The target was TsaE, a bacterial protein involved in making the tRNA modification threonylcarbamoyladenosine: MLSWRIKGGEAQERFGARLAGFLADGLVFYLEGDLGAGKTTLVRGLLRGLGHDGSVRSPTYTLMESYPLGGKSIHHLDLYRLGDPEELEFLGIRDICDGHSILLVEWPGNGAGMLPPADLVLQIRHAGEARILHLMPQSAAGEGFLRRLTGADLPVALDGIGDNKDEEYLLIRDSH

The starting binder was a 64-residue miniprotein: LPWSDEQEEVDLLEDIAQLREMLAEVEAAGDGPKNRKDAAGLRRQIREDEESLAAAQERIRAAQ

A model of the two together, with the target as the first chain:
Amino acid sequence: MLSWRIKGGEAQERFGARLAGFLADGLVFYLEGDLGAGKTTLVRGLLRGLGHDGSVRSPTYTLMESYPLGGKSIHHLDLYRLGDPEELEFLGIRDICDGHSILLVEWPGNGAGMLPPADLVLQIRHAGEARILHLMPQSAAGEGFLRRLTGADLPVALDGIGDNKDEEYLLIRDSH
Amino acid sequence: LPWSDEQEEVDLLEDIAQLREMLAEVEAAGDGPKNRKDAAGLRRQIREDEESLAAAQERIRAAQ
């Protein structure tokens, strides 16, 4: 498990953009946190880090938005308004679970039983005026993601990689 | 990062509009402990986005 303390929406977006460099094909990423925790801000950062140059907003009403970016297929799901997990069949969940596509799933609990198992869980919780992010591997592919992060020696400095101008987020040592 | 302040402004305005709609729905649904927690989270995110928006707008004006 790796953990960070992040202050502000711009920092959270830049953090997401930083994580994008370590994504591998077929990763299933669950994003957990209360309303307003910044899950969509993180996803915008991830998509922009992969080269998306348009608008990014949560597909809260459509449930899914798909992005063909940089030779990858990324599917952003927001299941906040999902009524019944069986609705995922009508979205074509089986077609997007192809072993190559990357899935970013907000509110995964609402789709329980119909989603592929996570490789990674990112939990976001409030800590005063900041957020605490916990990244937890759930599979061998998730462990590989964490090894790539650790191998990059990522004390993720905000505002200029390798330059701590504002200290907007700090790595919290994992308590293994 | 490879996106403009103008694109950031557009995205933040859309996020704030979506968050305000969700806040109105949460408040209309009731005022129990869950509703109050959800509303507080949404207001916090709106405040952060408004701060980011103001910063982006300042950078746009400074570049003119």

The binder laid two helices across a site made largely of loops. Helix 1 ran past TsaE's R44, R48 and the stretch from G54 to Y61, reaching Y80 and R81. Helix 2 crossed the target's D34 to G38 loop and met its H126, R131 and E10.

All structures and binding outcomes here were computed, not measured. A script chose the changes, making each design from the running best.

## Design 1: E8K

The binder's E8, on helix 1, sat near the like charges of TsaE's E10 and E13. With E8K, the complex was predicted to form about as readily. The lysine found no lasting partner, suggesting that relieving the repulsion was not enough. The starting design stayed the running best.

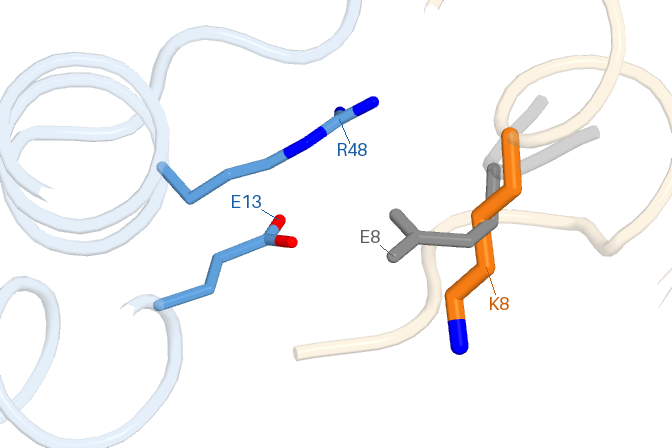
E8K, with the old side chain in gray, the new one in orange, and target residues E13 and R48 in blue. Only one of the repeated predictions is pictured each time, with dashes for its possible hydrogen bonds; the description keeps to bonds found in a majority of the models.

## Design 2: P2R/D38Y

P2, in the binder's opening loop, grazed target R48, while D38 on helix 2 rested against target L35. The variant's predicted grip was far looser, and it was dropped. It could not be placed reliably on TsaE, so contacts could not show which change was responsible.

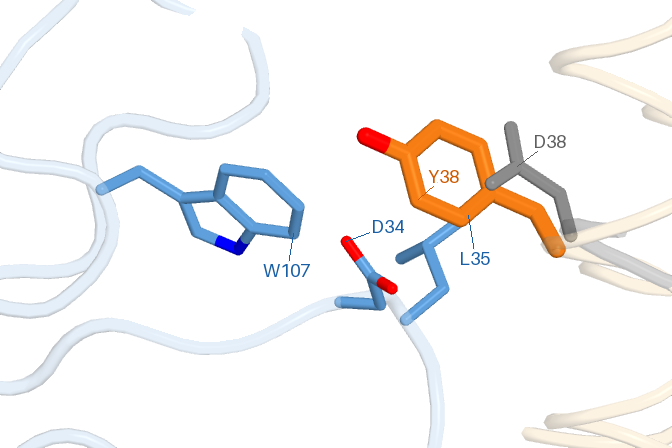
D38Y overlaid on the earlier design's pose, with target D34, L35 and W107.

## Design 3: D38L/A55Y

Both changes fell on helix 2, where D38 leaned on target L35 and A55 brushed target E10. The prediction was a large impairment, with no dependable binding arrangement. Losing D38 was common to this design and the previous one, which made it a suspect.

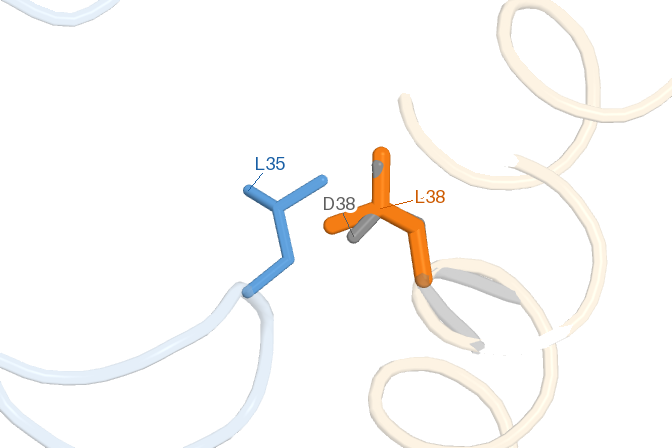
D38L overlaid on the earlier design's pose, beside target L35.

## Design 4: P2W/Q7W

The binder's P2 lay at the edge of target R48, and Q7 on helix 1 touched target G54 and hydrogen-bonded to target S55. With P2W/Q7W, the modelled complex formed about as readily, so neither change was kept. W2 made no stable contact, while W7 lay against TsaE's G54 and S55, perhaps making up in packing for the lost hydrogen bond.

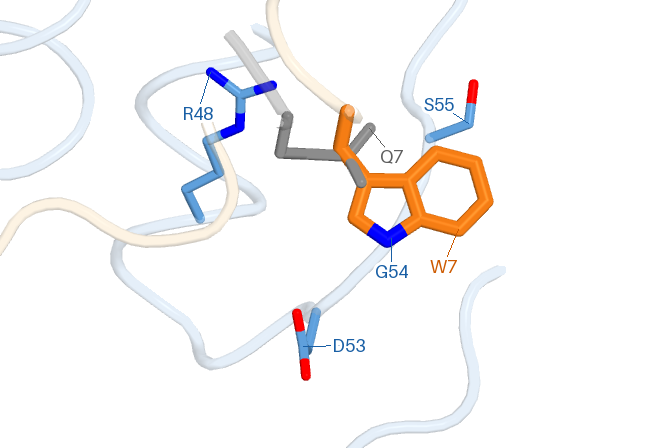
Q7W among target R48, D53, G54 and S55.

## Design 5: D38W

Here the binder's D38, the neighbor of target L35, changed alone. The predicted hold on TsaE was far weaker, and no trustworthy pose emerged. Tyrosine, leucine and tryptophan had now all appeared here in much poorer designs, suggesting a need for a small or polar side chain despite the greasy neighbor.

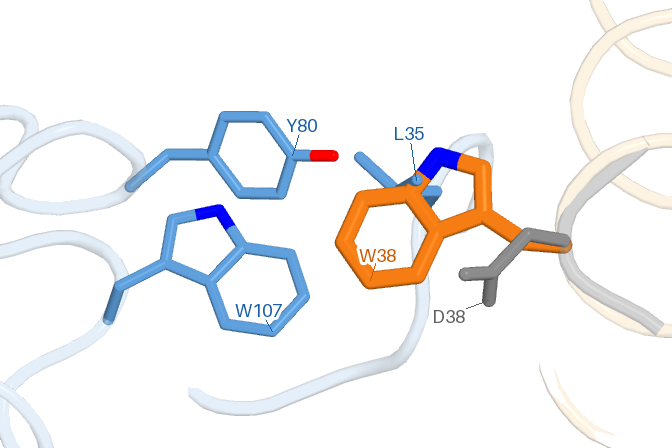
D38W overlaid on the earlier design's pose, with target L35, Y80 and W107.

## Design 6: Q7N/E25F

On helix 1, Q7 contacted TsaE's G54 and S55, and E25 formed a salt bridge with its R81. The pair came out as a probable impairment, with an uncertain pose. Phenylalanine cannot keep a salt bridge, a plausible cost, but the shorter side chain at position 7 may also have mattered.

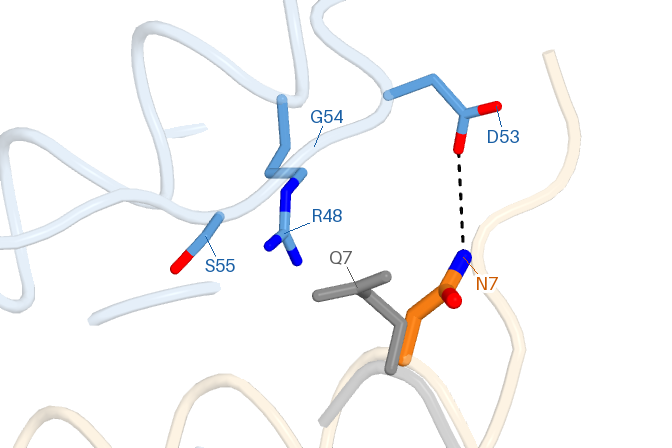
Q7N near target R48, D53, G54 and S55.

## Design 7: V10I/R59A

V10 on helix 1 only skimmed target S55, while R59 on helix 2 paired with target E10. After V10I/R59A, the complex was expected to form as readily as before, and the running best stood. Neither new residue held a target contact, so that salt bridge near the helix end probably contributed little.

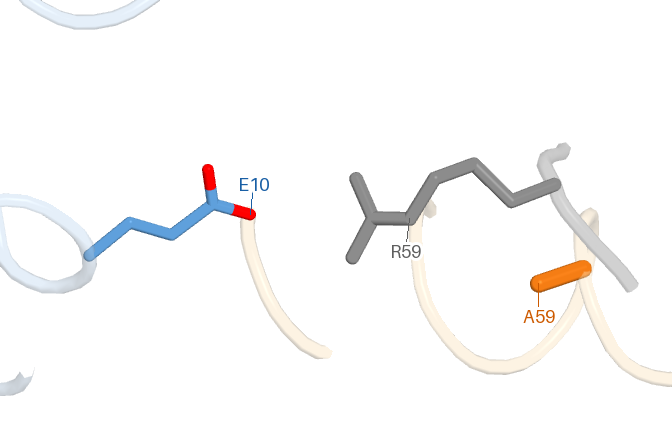
R59A and target E10.

## Design 8: L42M/Q45Y

In the middle of helix 2, L42 packed against target L35. Q45 lay on target G36 and hydrogen-bonded to the target's G38 backbone and R131. The computed grip became far looser, with no reliable placement. Tyrosine may have been unable to copy glutamine's close polar fit to the loop, though L42M could share the blame.

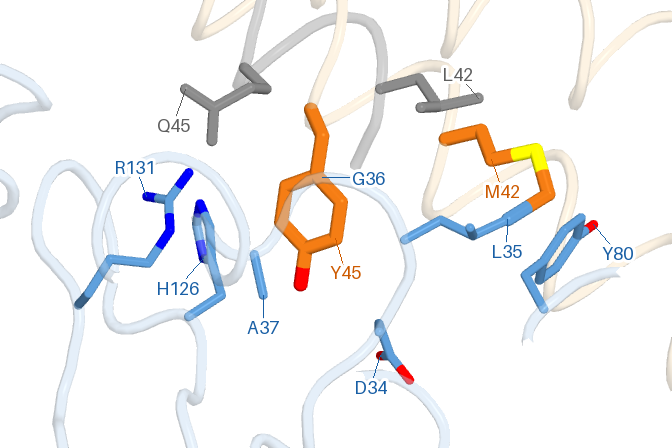
Q45Y and L42M, with target D34 to A37, Y80, H126 and R131.

## Design 9: E8Y

This change replaced the binder glutamate facing TsaE's acidic E10 and E13. Upon E8Y, the complex was predicted to form more readily, and this became the running best. The tyrosine packed against both target glutamates. Since lysine had also removed the repulsion without benefit, the added packing was the likelier source of the gain.

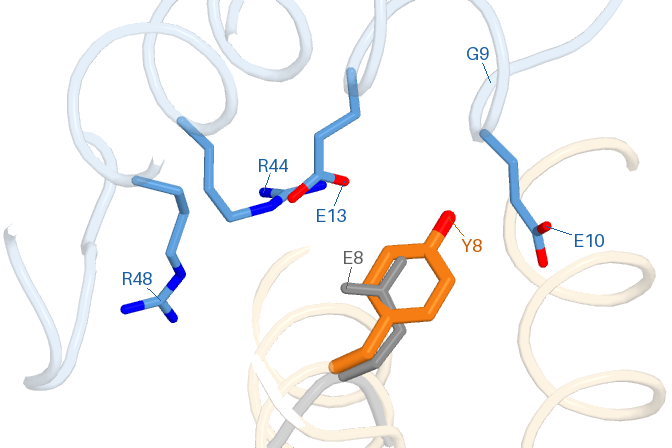
E8Y with target G9, E10, E13, R44 and R48.

## Design 10: Q7V/E14D

In the running best, helix 1 set Q7 against target R48 and E14 in a salt bridge with target R57. The variant's predicted grip was tighter, and both changes were carried forward with E8Y.

V7 now rested on target S55 and D14 on target R57. Nearby, the binder's Y8 gained a hydrogen bond to target E13, as did its D11 to target S55. The shorter side chains may have let the helix settle more snugly, though their contributions were not separated.

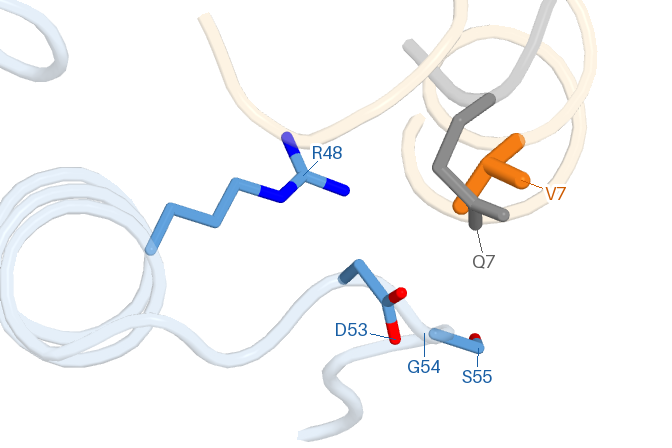
Q7V beside target R48, D53, G54 and S55.

## Design 11: K37R/R44A

On helix 2, K37 formed a salt bridge with target D34, and the binder's own R44 packed against and hydrogen-bonded to target H126. The prediction was a probable wash, and neither change stayed. R37 had no steady partner and A44 hardly reached the histidine, suggesting that the old contacts were dispensable.

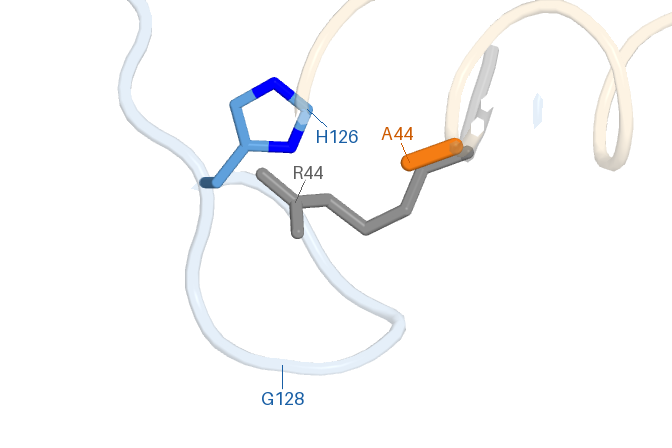
The binder's R44A, with target H126 and G128.

## Design 12: V7H/G41L

The binder's V7 sat on target S55, while G41 on helix 2 lightly touched target L35, G36 and H126. With V7H/G41L, the modelled complex formed far less readily. H7 hydrogen-bonded to the backbone of target D53, and L41 pressed on target H126. Meanwhile, hydrogen bonds from binder Y8 to target E13 and binder Q45 to the target G38 backbone disappeared, so the new contacts may have shifted the binder out of its seat.

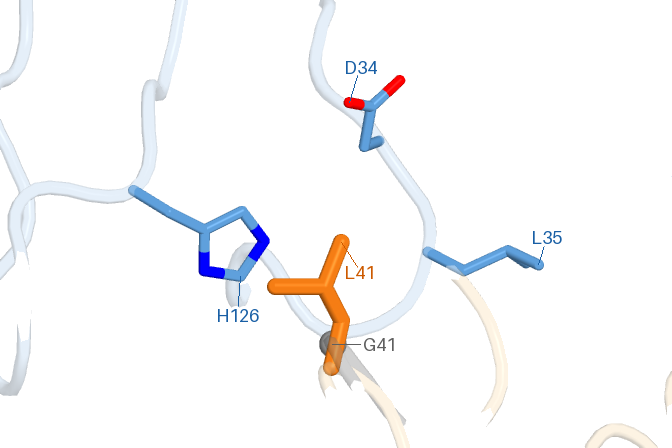
G41L with target D34, L35 and H126.

## Design 13: M22Y/G41L

M22 on helix 1 packed against target Y80, and G41 made only glancing contacts around target L35 and H126. The expected grip was no tighter or looser, so the running best stood. Y22 reached both L35 and Y80 on TsaE, and L41 again met its H126, but binder Y8 let go of target E13. Leucine was tolerable at 41 here, casting suspicion on V7H in the previous design, unless Y22 was masking a cost.

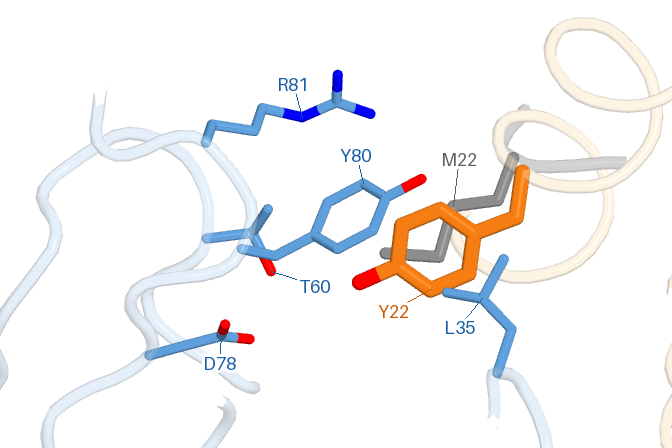
M22Y among target L35, T60, D78, Y80 and R81.

## Design 14: D11E/A55Y

D11 was a hub on helix 1, forming salt bridges with TsaE's R44 and R48 and hydrogen bonds with its S55 and V56 backbone. The binder's A55 just reached target E10. D11E/A55Y was a large predicted impairment.

E11 lost the bridge to target R48 and the hydrogen bond to target S55, while Y55 touched target K165, outside the site. Glutamate's extra carbon may have spoiled a close fit, but A55Y had now appeared in two much poorer designs and could not be cleared.

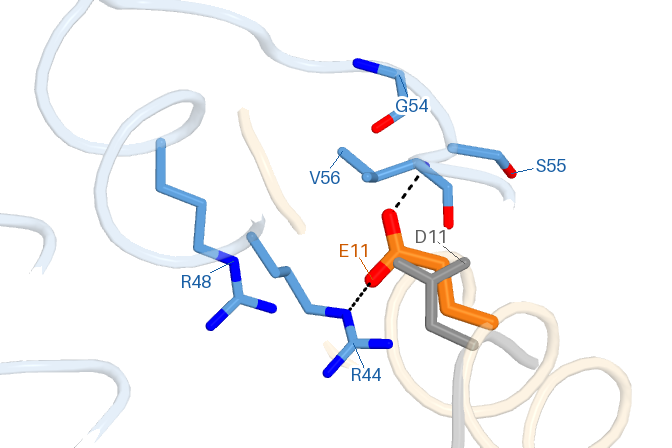
D11E with target R44, R48, G54, S55 and V56.

## Design 15: D14N

The binder's D14 lay against target R57. Upon D14N, the complex was computed to form about as readily, and aspartate stayed. The asparagine only brushed TsaE's S55 and R57, so a negative charge here seemed unnecessary.

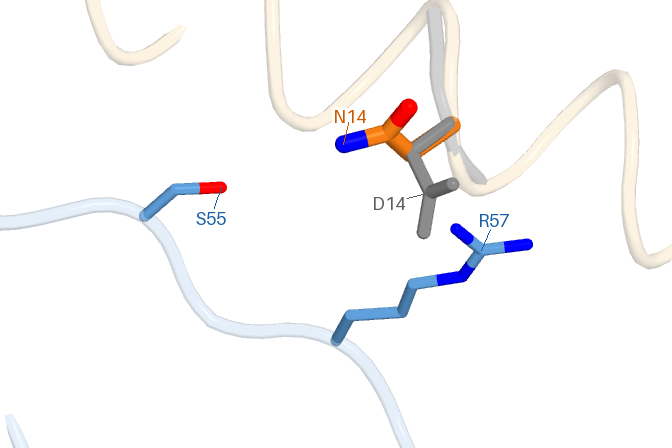
D14N near target S55 and R57.

## Design 16: R44I/A55R

On helix 2, the binder's R44 engaged target H126, while A55 scarcely touched target E10. The variant was predicted to grip more tightly and became the running best.

R55 formed a salt bridge with target E10, which also gained a hydrogen bond from binder S52. I44 merely skirted TsaE's H126, G128, E129 and R131. The new charge pairing was the more evident explanation, although neither change was tested alone.

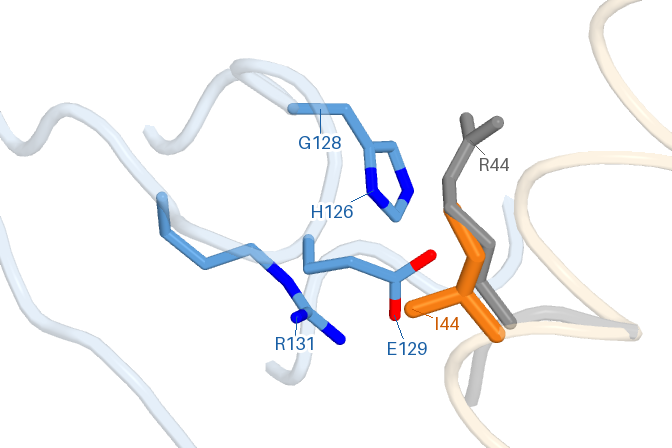
The binder's R44I, with target H126, G128, E129 and R131.

## Design 17: Y8F/E21W

The binder's Y8 hydrogen-bonded to target E13 and packed against it and target R44. Further along helix 1, E21 touched and hydrogen-bonded to target Y61. The pair was a probable impairment in the prediction and was discarded. F8 kept only faint contacts, and W21 packed on target Y61 without the hydrogen bond. Losing either polar group could have accounted for the decline.

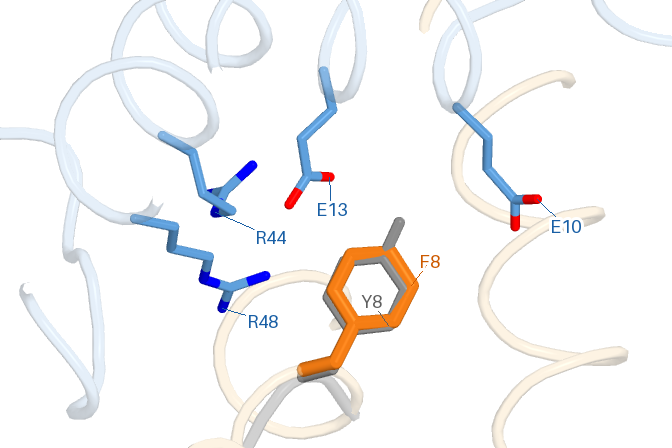
Y8F with target E10, E13, R44 and R48.

## Design 18: Y8D/D11M

The binder's Y8 and D11 both contacted target R44, with Y8 also holding target E13 and D11 holding target S55 and V56. After Y8D/D11M, the complex was predicted to form less readily. D8 barely reached target R48, while M11 kept packing but had no salt bridge or hydrogen bonds. The missing ring, the lost polar network or both probably loosened helix 1.

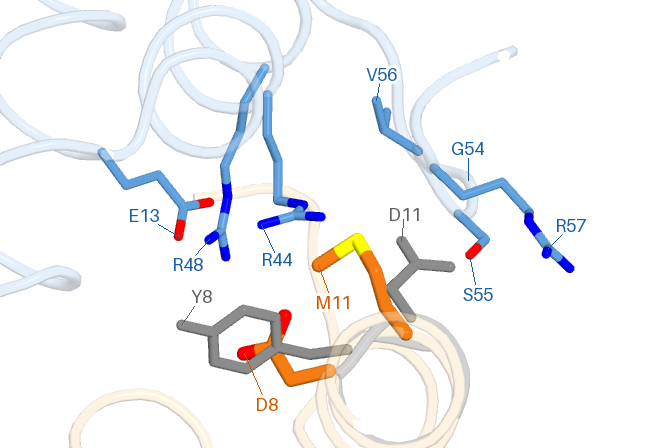
D11M and Y8D, with target E13, R44, R48 and G54 to R57.

## Design 19: M22Y/R47G

The binder's M22 rested on target Y80, and R47 on helix 2 formed a salt bridge with target E129. The computed result was a likely wash, leaving the running best in place. Y22 added packing on TsaE's L35 and T60 and a hydrogen bond to the latter, while G47 lost the bridge. Gains and losses may have cancelled, or neither change mattered much.

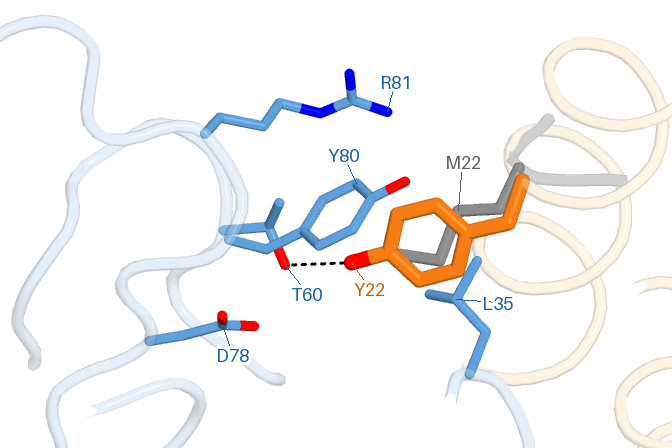
M22Y beside target L35, T60, D78, Y80 and R81.

## What TsaE wants from a binder

The overall best was design 16, carrying Q7V/E8Y/E14D/R44I/A55R. It was predicted to bind far better than the start, with a confidently modelled interface.

Its sequence was: LPWSDEVYEVDLLDDIAQLREMLAEVEAAGDGPKNRKDAAGLRIQIREDEESLARAQERIRAAQ

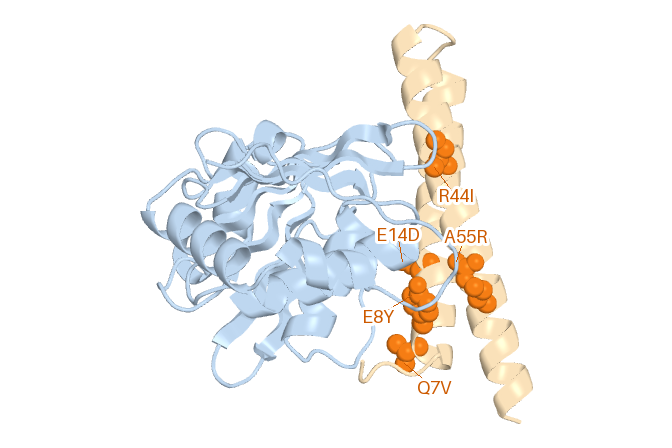
The final complex, with TsaE in pale blue, the binder in pale orange, and side chains that differ from the start as orange spheres.

On helix 1, the predictions favored tyrosine at position 8, packing against TsaE's E13 and R44 and hydrogen-bonding to E13. This was the only gain traced to a single change. They also favored keeping aspartate at 11, which joined D15 in pairing with target R44 and held the target's S55 and V56. Compact residues suited 7 and 14, with charge optional at 14. The binder's Q18, E21 and E25 supplied polar partners for target S58, Y61 and R81, while methionine or tyrosine at 22 covered target Y80.

On helix 2, the predictions favored keeping D38 and L42 against target L35, and Q45 bonded to the target's G38 backbone and R131. Arginine at 55, introduced alongside isoleucine at 44, gave target E10 a partner. The original charged contacts at binder positions 37, 44 and 59 looked expendable.

The clearest thing to avoid was a bulky hydrophobic residue at 38. Paired changes also cautioned against histidine at 7, tyrosine at 45 or 55, longer side chains at 11, and aromatic rings in place of the glutamates at 21 and 25.